Student: The target is Stage V sporulation protein S from Paenibacillus: MITICRISTHSNPVDAAQRIANVIRKCGVIELQAVGDNAISKAVKAVAIAQKSIVHNVDMVCTPSFMVADSKGDKVAGMKIVVENR

The starting nanobody is: EVQLLESGGGEVQPGGSLRLSCAASGFTFSDYAMSWYRQAPGKQREWVSTINVEDIAFYAESVKGRFTISRDNAKNTLYLQMSSLRAEDTAVYYCAKLKRPLGDDFNEESDYDYWGQGTLVTVKP

Modelled complex:
């Protein structure tokens, strides 16, 4: 079971990063989901901030892929980012 | 006082359809992501679907293509349109309010501070 975090255009990347770092420490993996350029940017920023919180011999690796979400009845493209300890 | 009241549950044959409603009050409905969860007898509660403040909808794999979440901010109501129902969909369905306005959803029950009492959906074998 993988934790899924859904990042929006209203996200605070610092707050998201704290939660992401906690999940990575506990589980070693998290999936981020974001729709739209602004939300995707915030998701990547949150990962970068979380990387600073894990400072020893652990690098986080991101695997982005496209996903489909629903916006007001229309299918829209989104981004799934799997973040793992290496 | 925050209140969430689900309705629309009932018995249905396999392949049938139901529409659940969740009437919300006591908070600014449009500022919060809202989710549906369900709990089958003897099982842990599981996430079904989330709709965020931007009307972006997300679904569990088990319900994709069959369920549609929506919201009507003018009526403070969350909906779940269920179709192609299966016996495995039998559960009590709950609506839940995300704790923080405009917050991120980490798909954790602890991210939700208010829950309805649930509405039972039974899909006959």
């Amino acid at each position: 079971m993988i934790t899924i975090c859904r990042i929006s255009t209203h996200s605070n990347p610092v707050d998201a990063a704290q939660r992401i770092a906690n999940v990575i420490r506990k589980c070693g993996v998290i999936e981020l989901q974001a729709v739209g350029d602004n939300a995707i940017s915030k998701a990547v920023k949150a990962v970068a901030i979380a990387q600073k919180s894990i400072v020893h011999n652990v690098d986080m690796v991101c695997t982005p892929s496209f996903m489909v979400a629903d916006s007001k009845g229309d299918k829209v493209a989104g981004m799934k980012i799997v973040v793992e300890n290496r | 006082e925050v209140q969430l009241l689900e309705s629309g549950g009932g018995e249905v044959q396999p392949g049938g359809s139901l529409r659940l409603s969740c009437a919300a009050s006591g908070f600014t409905f449009s500022d919060y992501a809202m989710s549906w969860y369900r709990q089958a007898p003897g099982k842990q509660r599981e996430w079904v679907s989330t709709i965020n403040v931007e009307d972006i909808a997300f679904y569990a794999e088990s319900v994709k293509g069959r369920f549609t979440i929506s919201r009507d901010n003018a009526k403070n109501t969350l909906y779940l349109q269920m179709s192609s129902l299966r016996a495995e969909d039998t559960a009590v369905y709950y609506c839940a309010k995300l704790k923080r306005p405009l917050g991120d959803d980490f798909n954790e029950e602890s991210d939700y501070d208010y829950w309805g009492q649930g509405t039972l959906v039974t899909v006959k074998p």

Tutor: The structures and binding effects here are all computed rather than measured, so they may be mistaken.

Student: With each chain numbered sequentially, the binder's Asp104 in CDR3 lies against the target's Ile7 and Ser11 and hydrogen-bonds to that serine. What does Asp104 to Tyr do?

Tutor: It is predicted to diminish binding sharply. No reliable pose emerges, so the new contacts are unknown. A bulky ring probably cannot replace a short carboxylate that accepts a hydrogen bond. The starting sequence remains the working design.

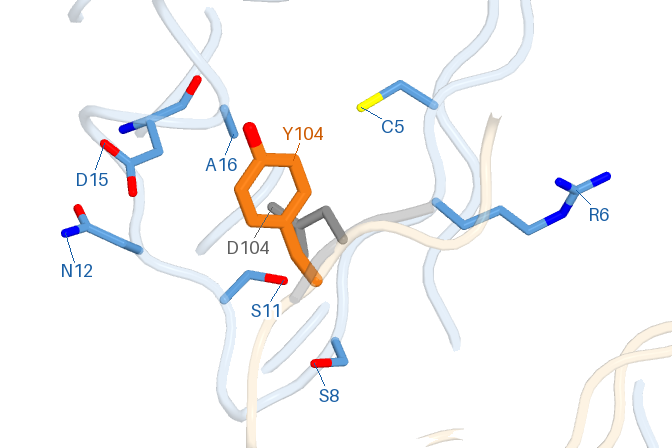
Asp104 to Tyr, with the old side chain gray, the new one orange, and target residues including Arg6, Ser8 and Ser11 blue. In every panel, a dashed line is a polar contact in that particular model; the discussion ignores those that don't recur across predictions.

Student: In CDR2, Ile56 touches the target's Val35 and Ser71, while in CDR3, Leu102 meets its His10. What about Ile56 to Pro with Leu102 to Ile?

Tutor: That pair is predicted to diminish binding greatly, and the binder's placement becomes uncertain. Proline may distort CDR2, or isoleucine's branching may fit poorly against His10, but this variant cannot separate the two.

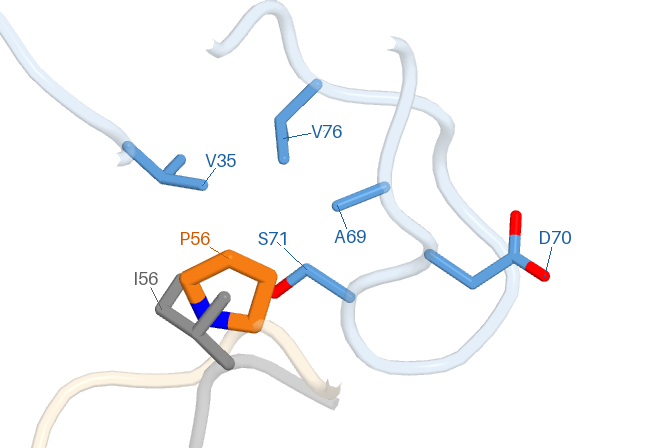
Ile56 to Pro, near the target's Val35, Asp70 and Ser71.

Student: CDR2's Glu54 touches and hydrogen-bonds to the target's Thr9, and its neighbor Asp55 rests against target Lys72. How does Glu54 to Tyr with Asp55 to Glu fare?

Tutor: Together they are predicted to diminish binding severely, leaving no trustworthy pose. Position 55 keeps its charge but grows longer, while position 54 trades a carboxylate for a ring. Either could disturb this polar patch.

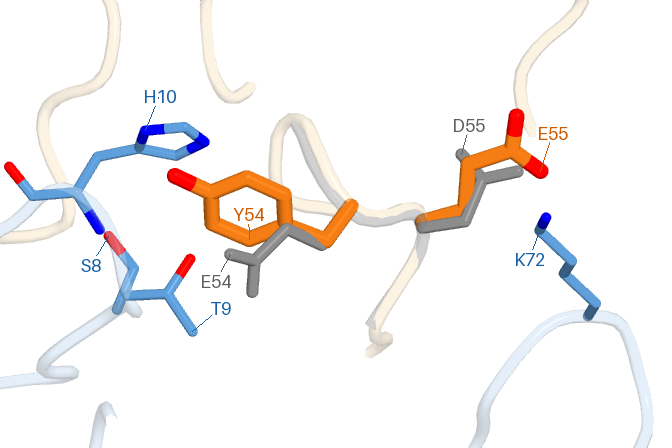
Glu54 to Tyr and Asp55 to Glu, overlaid on the working design's pose beside target Thr9, His10 and Lys72.

Student: Asn107 in CDR3 only grazes the target's Ile4 and Arg6. What happens with Asn107 to Gly?

Tutor: The edit is predicted to diminish binding by a wide margin, with no dependable pose. Such faint contacts do not explain the loss. Perhaps glycine makes the loop too flexible to hold its neighbors in place.

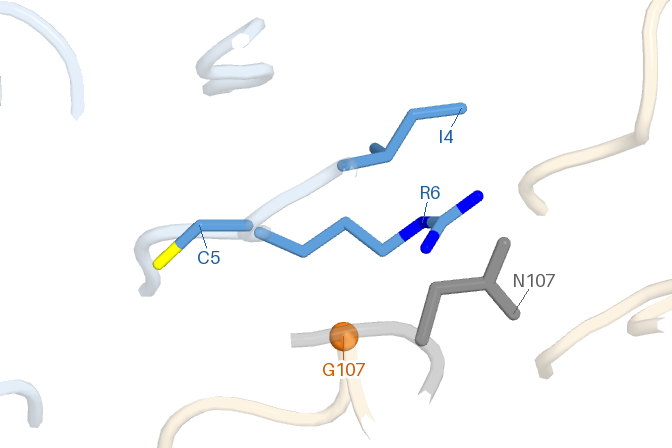
Asn107 to Gly, alongside the target's Ile4, Cys5 and Arg6.

Student: And Leu102 to Arg, where the binder's leucine leans on the target's His10?

Tutor: This is predicted to diminish binding. Arginine still lies against His10, so the contacts offer little explanation. A compact nonpolar side chain may cover that ring better than a long, charged one.

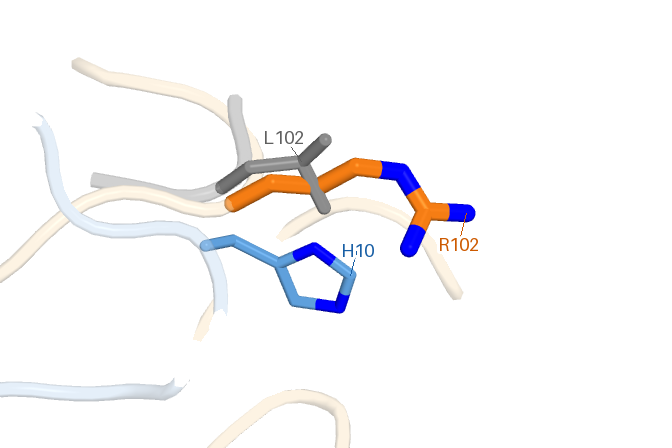
Leu102 to Arg, next to the target's His10.

Student: What about Glu54 to Tyr alone, replacing the binder's hydrogen-bond partner for target Thr9?

Tutor: Even alone, it is predicted to diminish binding sharply, and the pose is again unresolved. This edit could therefore account for the earlier pair's result without Asp55 to Glu. The site seems to prefer a carboxylate to a large aromatic group.

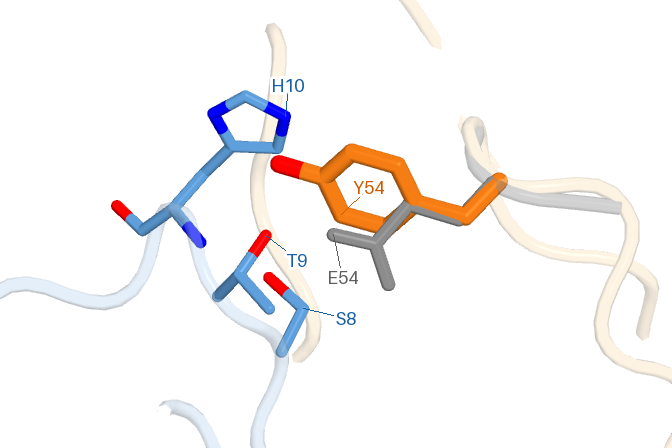
Glu54 to Tyr, overlaid on the working design's pose near target Ser8, Thr9 and His10.

Student: CDR3's Phe106 nestles against the target's Cys5, Arg19 and Ile30, while Asn107 brushes its Ile4 and Arg6. What follows from Phe106 to Asp with Asn107 to Gly?

Tutor: The variant is predicted to diminish binding greatly. Asp106 touches only Cys5, Gly107 just grazes Ile4, and the binder's Asp104 loses target Ile7. A small charged group probably cannot cover the largely nonpolar surface under the ring. However, the glycine edit causes a large loss by itself, so aspartate's share is unclear.

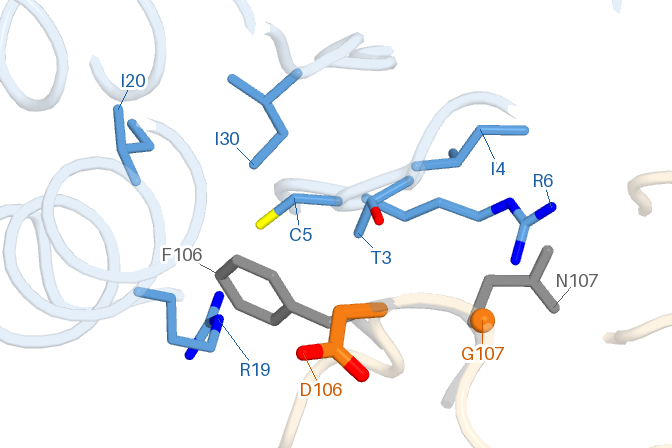
Phe106 to Asp and Asn107 to Gly, among target residues including Ile4, Cys5, Arg19 and Ile30.

Student: Next is Asp55 to Tyr with Asn107 to Tyr. The aspartate touches the target's Lys72, and the asparagine skims its Ile4 and Arg6. What is the result?

Tutor: These edits are predicted to boost binding, and both enter the working design. Tyr55 rests against Lys72 and their backbones hydrogen-bond, while Tyr107 settles against Arg6. The binder's Glu54 gains packing and hydrogen bonds with target His10, although its Phe58 loses target Gln33, Val35 and Met67. Aromatic rings often pair well with long, positively charged side chains, which may explain the gain, but neither edit can be credited separately.

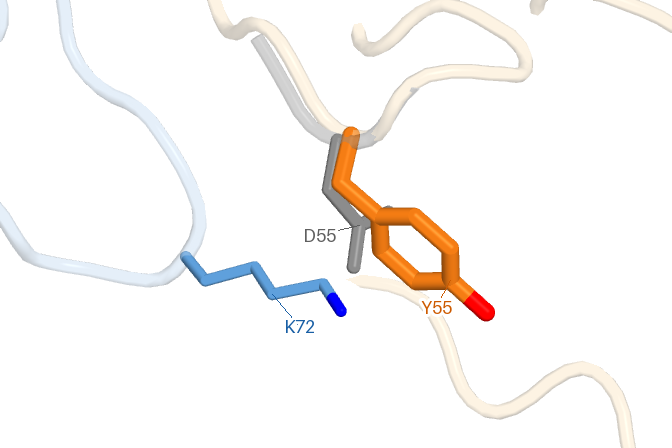
Asp55 to Tyr, beside the target's Lys72.

Student: The binder's Glu54 now touches target Thr9 and His10, hydrogen-bonding to their side chains and backbones. What does Glu54 to Asp do?

Tutor: Shortening it is predicted to boost binding, so Asp54 joins the working design. It retains only a hydrogen bond to His10. The binder's Val53 now reaches His10 and its Asp105 meets target Ile7, while Tyr55 loses its backbone bond to Lys72. The shorter, less flexible acid may let its surroundings fit better, despite making fewer contacts itself.

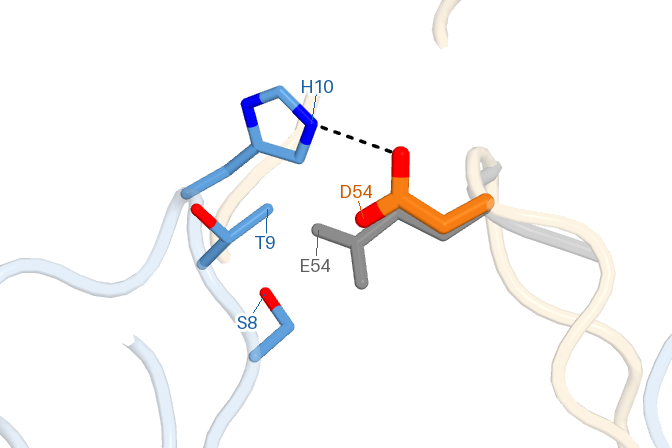
Glu54 to Asp, with the target's Ser8, Thr9 and His10.

Student: CDR2's Val53 sits against target His10, and CDR3's Phe106 covers target Thr3, Cys5, Arg19 and Ile30. How about Val53 to Gln with Phe106 to Leu?

Tutor: That combination is predicted to diminish binding steeply. Gln53 makes no lasting contact, and Leu106 keeps only Cys5. Hydrogen bonds from binder Tyr59 to target Asp70 and binder Asp105 to target Ser11 disappear, and binder Arg100 approaches the similarly charged Arg19. Lost packing at either edited site could be responsible.

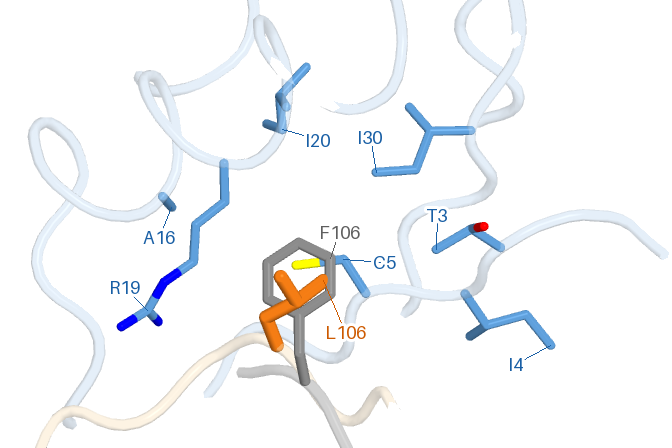
Phe106 to Leu, near the target's Thr3, Cys5, Arg19 and Ile30.

Student: What of Val53 to Leu with Tyr107 to His? The valine contacts the target's His10, and the tyrosine its Arg6.

Tutor: They are predicted to diminish binding greatly. Yet Leu53 still meets His10, and His107 touches target Ile4 and Arg6, hydrogen-bonding to the latter. The cost may lie elsewhere: binder Asp105 loses target Ile7 and Ser11, and binder Arg100 again nears target Arg19.

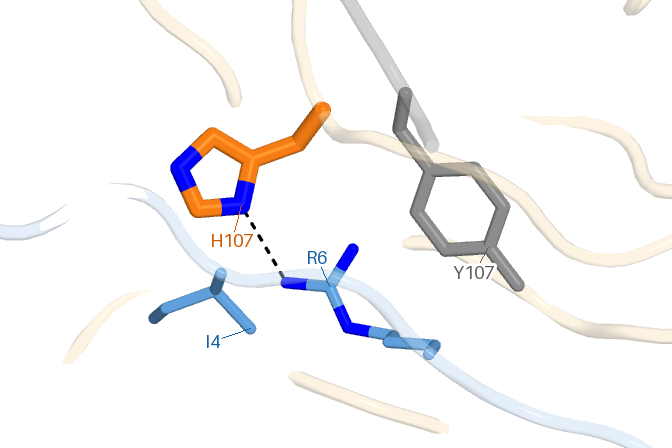
Tyr107 to His, beside the target's Ile4 and Arg6.

Student: Phe58 in CDR2 also lies against the target's Arg6. What happens with Phe58 to Asp?

Tutor: It is predicted to diminish binding severely, and the binder cannot be placed reliably. Although aspartate can pair with arginine, this position probably needs the ring's broad packing surface more than an opposite charge.

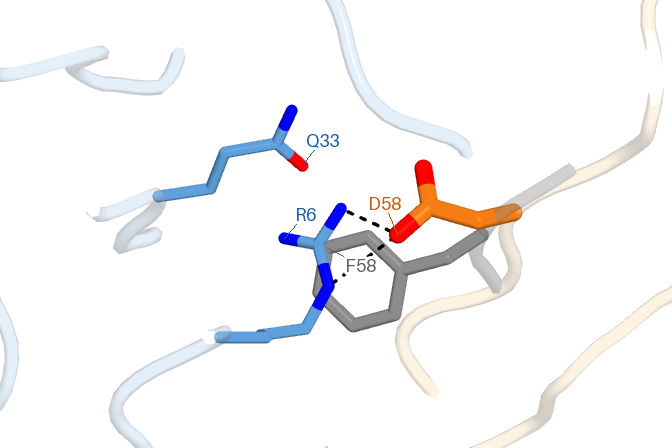
Phe58 to Asp, near the target's Arg6 and Gln33.

Student: The binder's Asp54 hydrogen-bonds to target His10, and its Tyr107 leans on target Arg6. What about Asp54 to Glu with Tyr107 to Ile?

Tutor: This variant is predicted to diminish binding sharply, with no clear pose. Restoring glutamate undoes an earlier gain, and isoleucine may add to the loss by removing the flat ring beside Arg6.

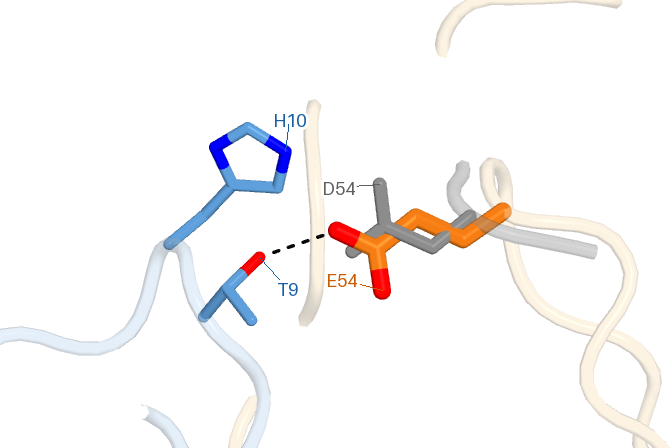
Asp54 to Glu, next to the target's Thr9 and His10.

Student: CDR2's Ala57 touches target Asp70, and their backbones hydrogen-bond. How does Ala57 to Thr fare with Tyr107 to Ile, at the Arg6 contact?

Tutor: The two are predicted to diminish binding by a large margin. Thr57 keeps the backbone pairing and adds a hydrogen bond to Asp70's backbone, but loses the packing. Ile107 touches target Ile4 instead of Arg6. The binder's Tyr59 and Asp105 lose their bonds to target Asp70 and Ser11, respectively. Either edit might shift the loops enough to outweigh the new bond.

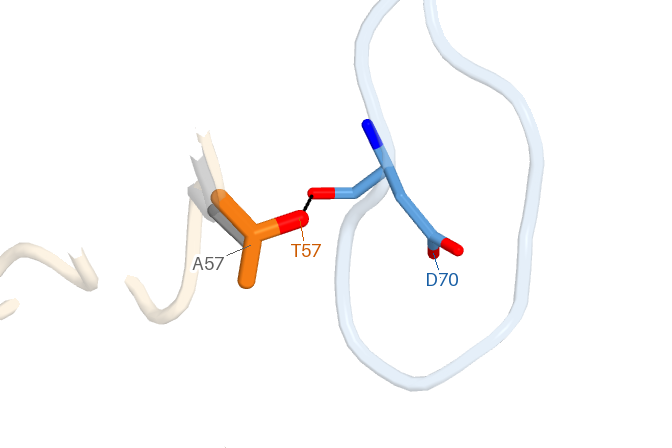
Ala57 to Thr, with the target's Asp70.

Student: And Tyr107 to Ala alone, where the ring meets the target's Arg6?

Tutor: Removing the ring is predicted to diminish binding greatly. Ala107 forms a backbone hydrogen bond with target Ile4 but no longer reaches Arg6, and binder Asp105 loses its bond to target Ser11. This isolates the tyrosine's importance, and suggests that it both covers Arg6 and helps position CDR3.

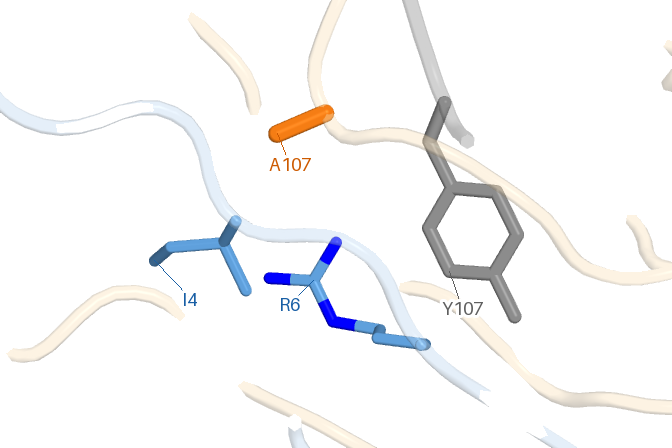
Tyr107 to Ala, alongside the target's Ile4 and Arg6.

Student: The binder's Val53 touches target His10, and its Asp54 hydrogen-bonds to it. What does Val53 to Leu with Asp54 to Glu do?

Tutor: Lengthening both is predicted to diminish binding severely, and no dependable pose results. The longer side chains may crowd His10, though the leucine edit never appears alone.

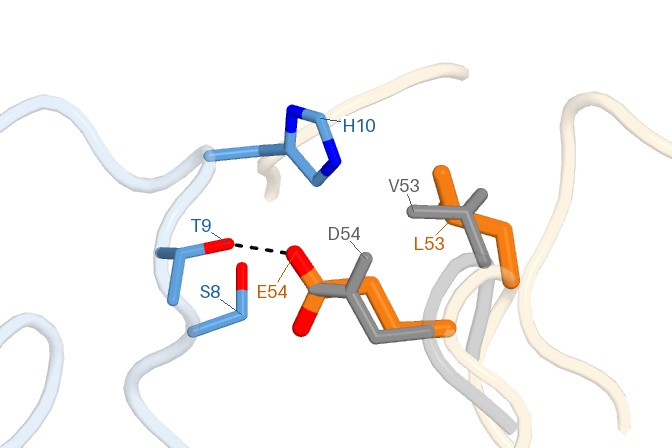
Val53 to Leu and Asp54 to Glu, near the target's Ser8, Thr9 and His10.

Student: Which design comes out best overall?

Tutor: The one carrying Glu54 to Asp, Asp55 to Tyr and Asn107 to Tyr. Together, these are predicted to boost binding greatly over the start, with a confidently modelled interface.

Its sequence is: EVQLLESGGGEVQPGGSLRLSCAASGFTFSDYAMSWYRQAPGKQREWVSTINVDYIAFYAESVKGRFTISRDNAKNTLYLQMSSLRAEDTAVYYCAKLKRPLGDDFYEESDYDYWGQGTLVTVKP

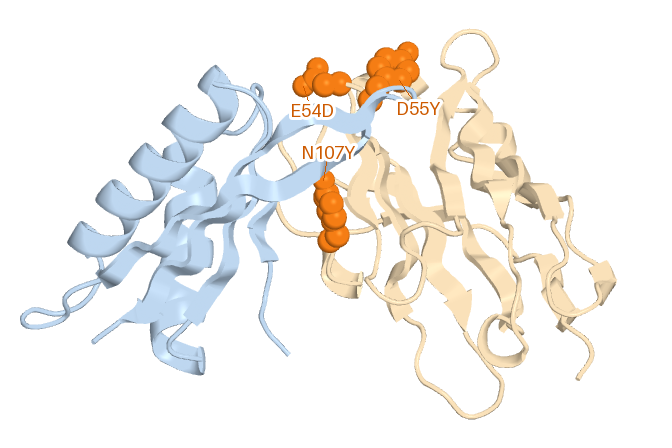
The final complex, with the target pale blue, the binder pale orange, and the side chains changed from the start as orange spheres.

Student: So what does this target want from a binder?

Tutor: The predictions favor aromatic packing: the binder's Phe58 and Tyr107, along with framework Trp47, against target Arg6, and its Phe106 across target Thr3, Cys5, Arg19 and Ile30. Its Tyr55 meets target Lys72, although neither position 55 nor 106 is edited alone. Around target His10, they favor a short acid at binder position 54, with nonpolar Val53 and Leu102 nearby.

The favored design also keeps Asp104, Ile56 against target Val35, backbone hydrogen bonds from Ala57 to target Asp70 and from Asp105 to target Arg6, and a salt bridge from Asp111 to target Arg19. In the binder, the predictions argue against tyrosine at 54 or 104, aspartate at 58, arginine at 102, and glycine or alanine at 107. They also caution against trading a well-placed ring for an extra hydrogen bond.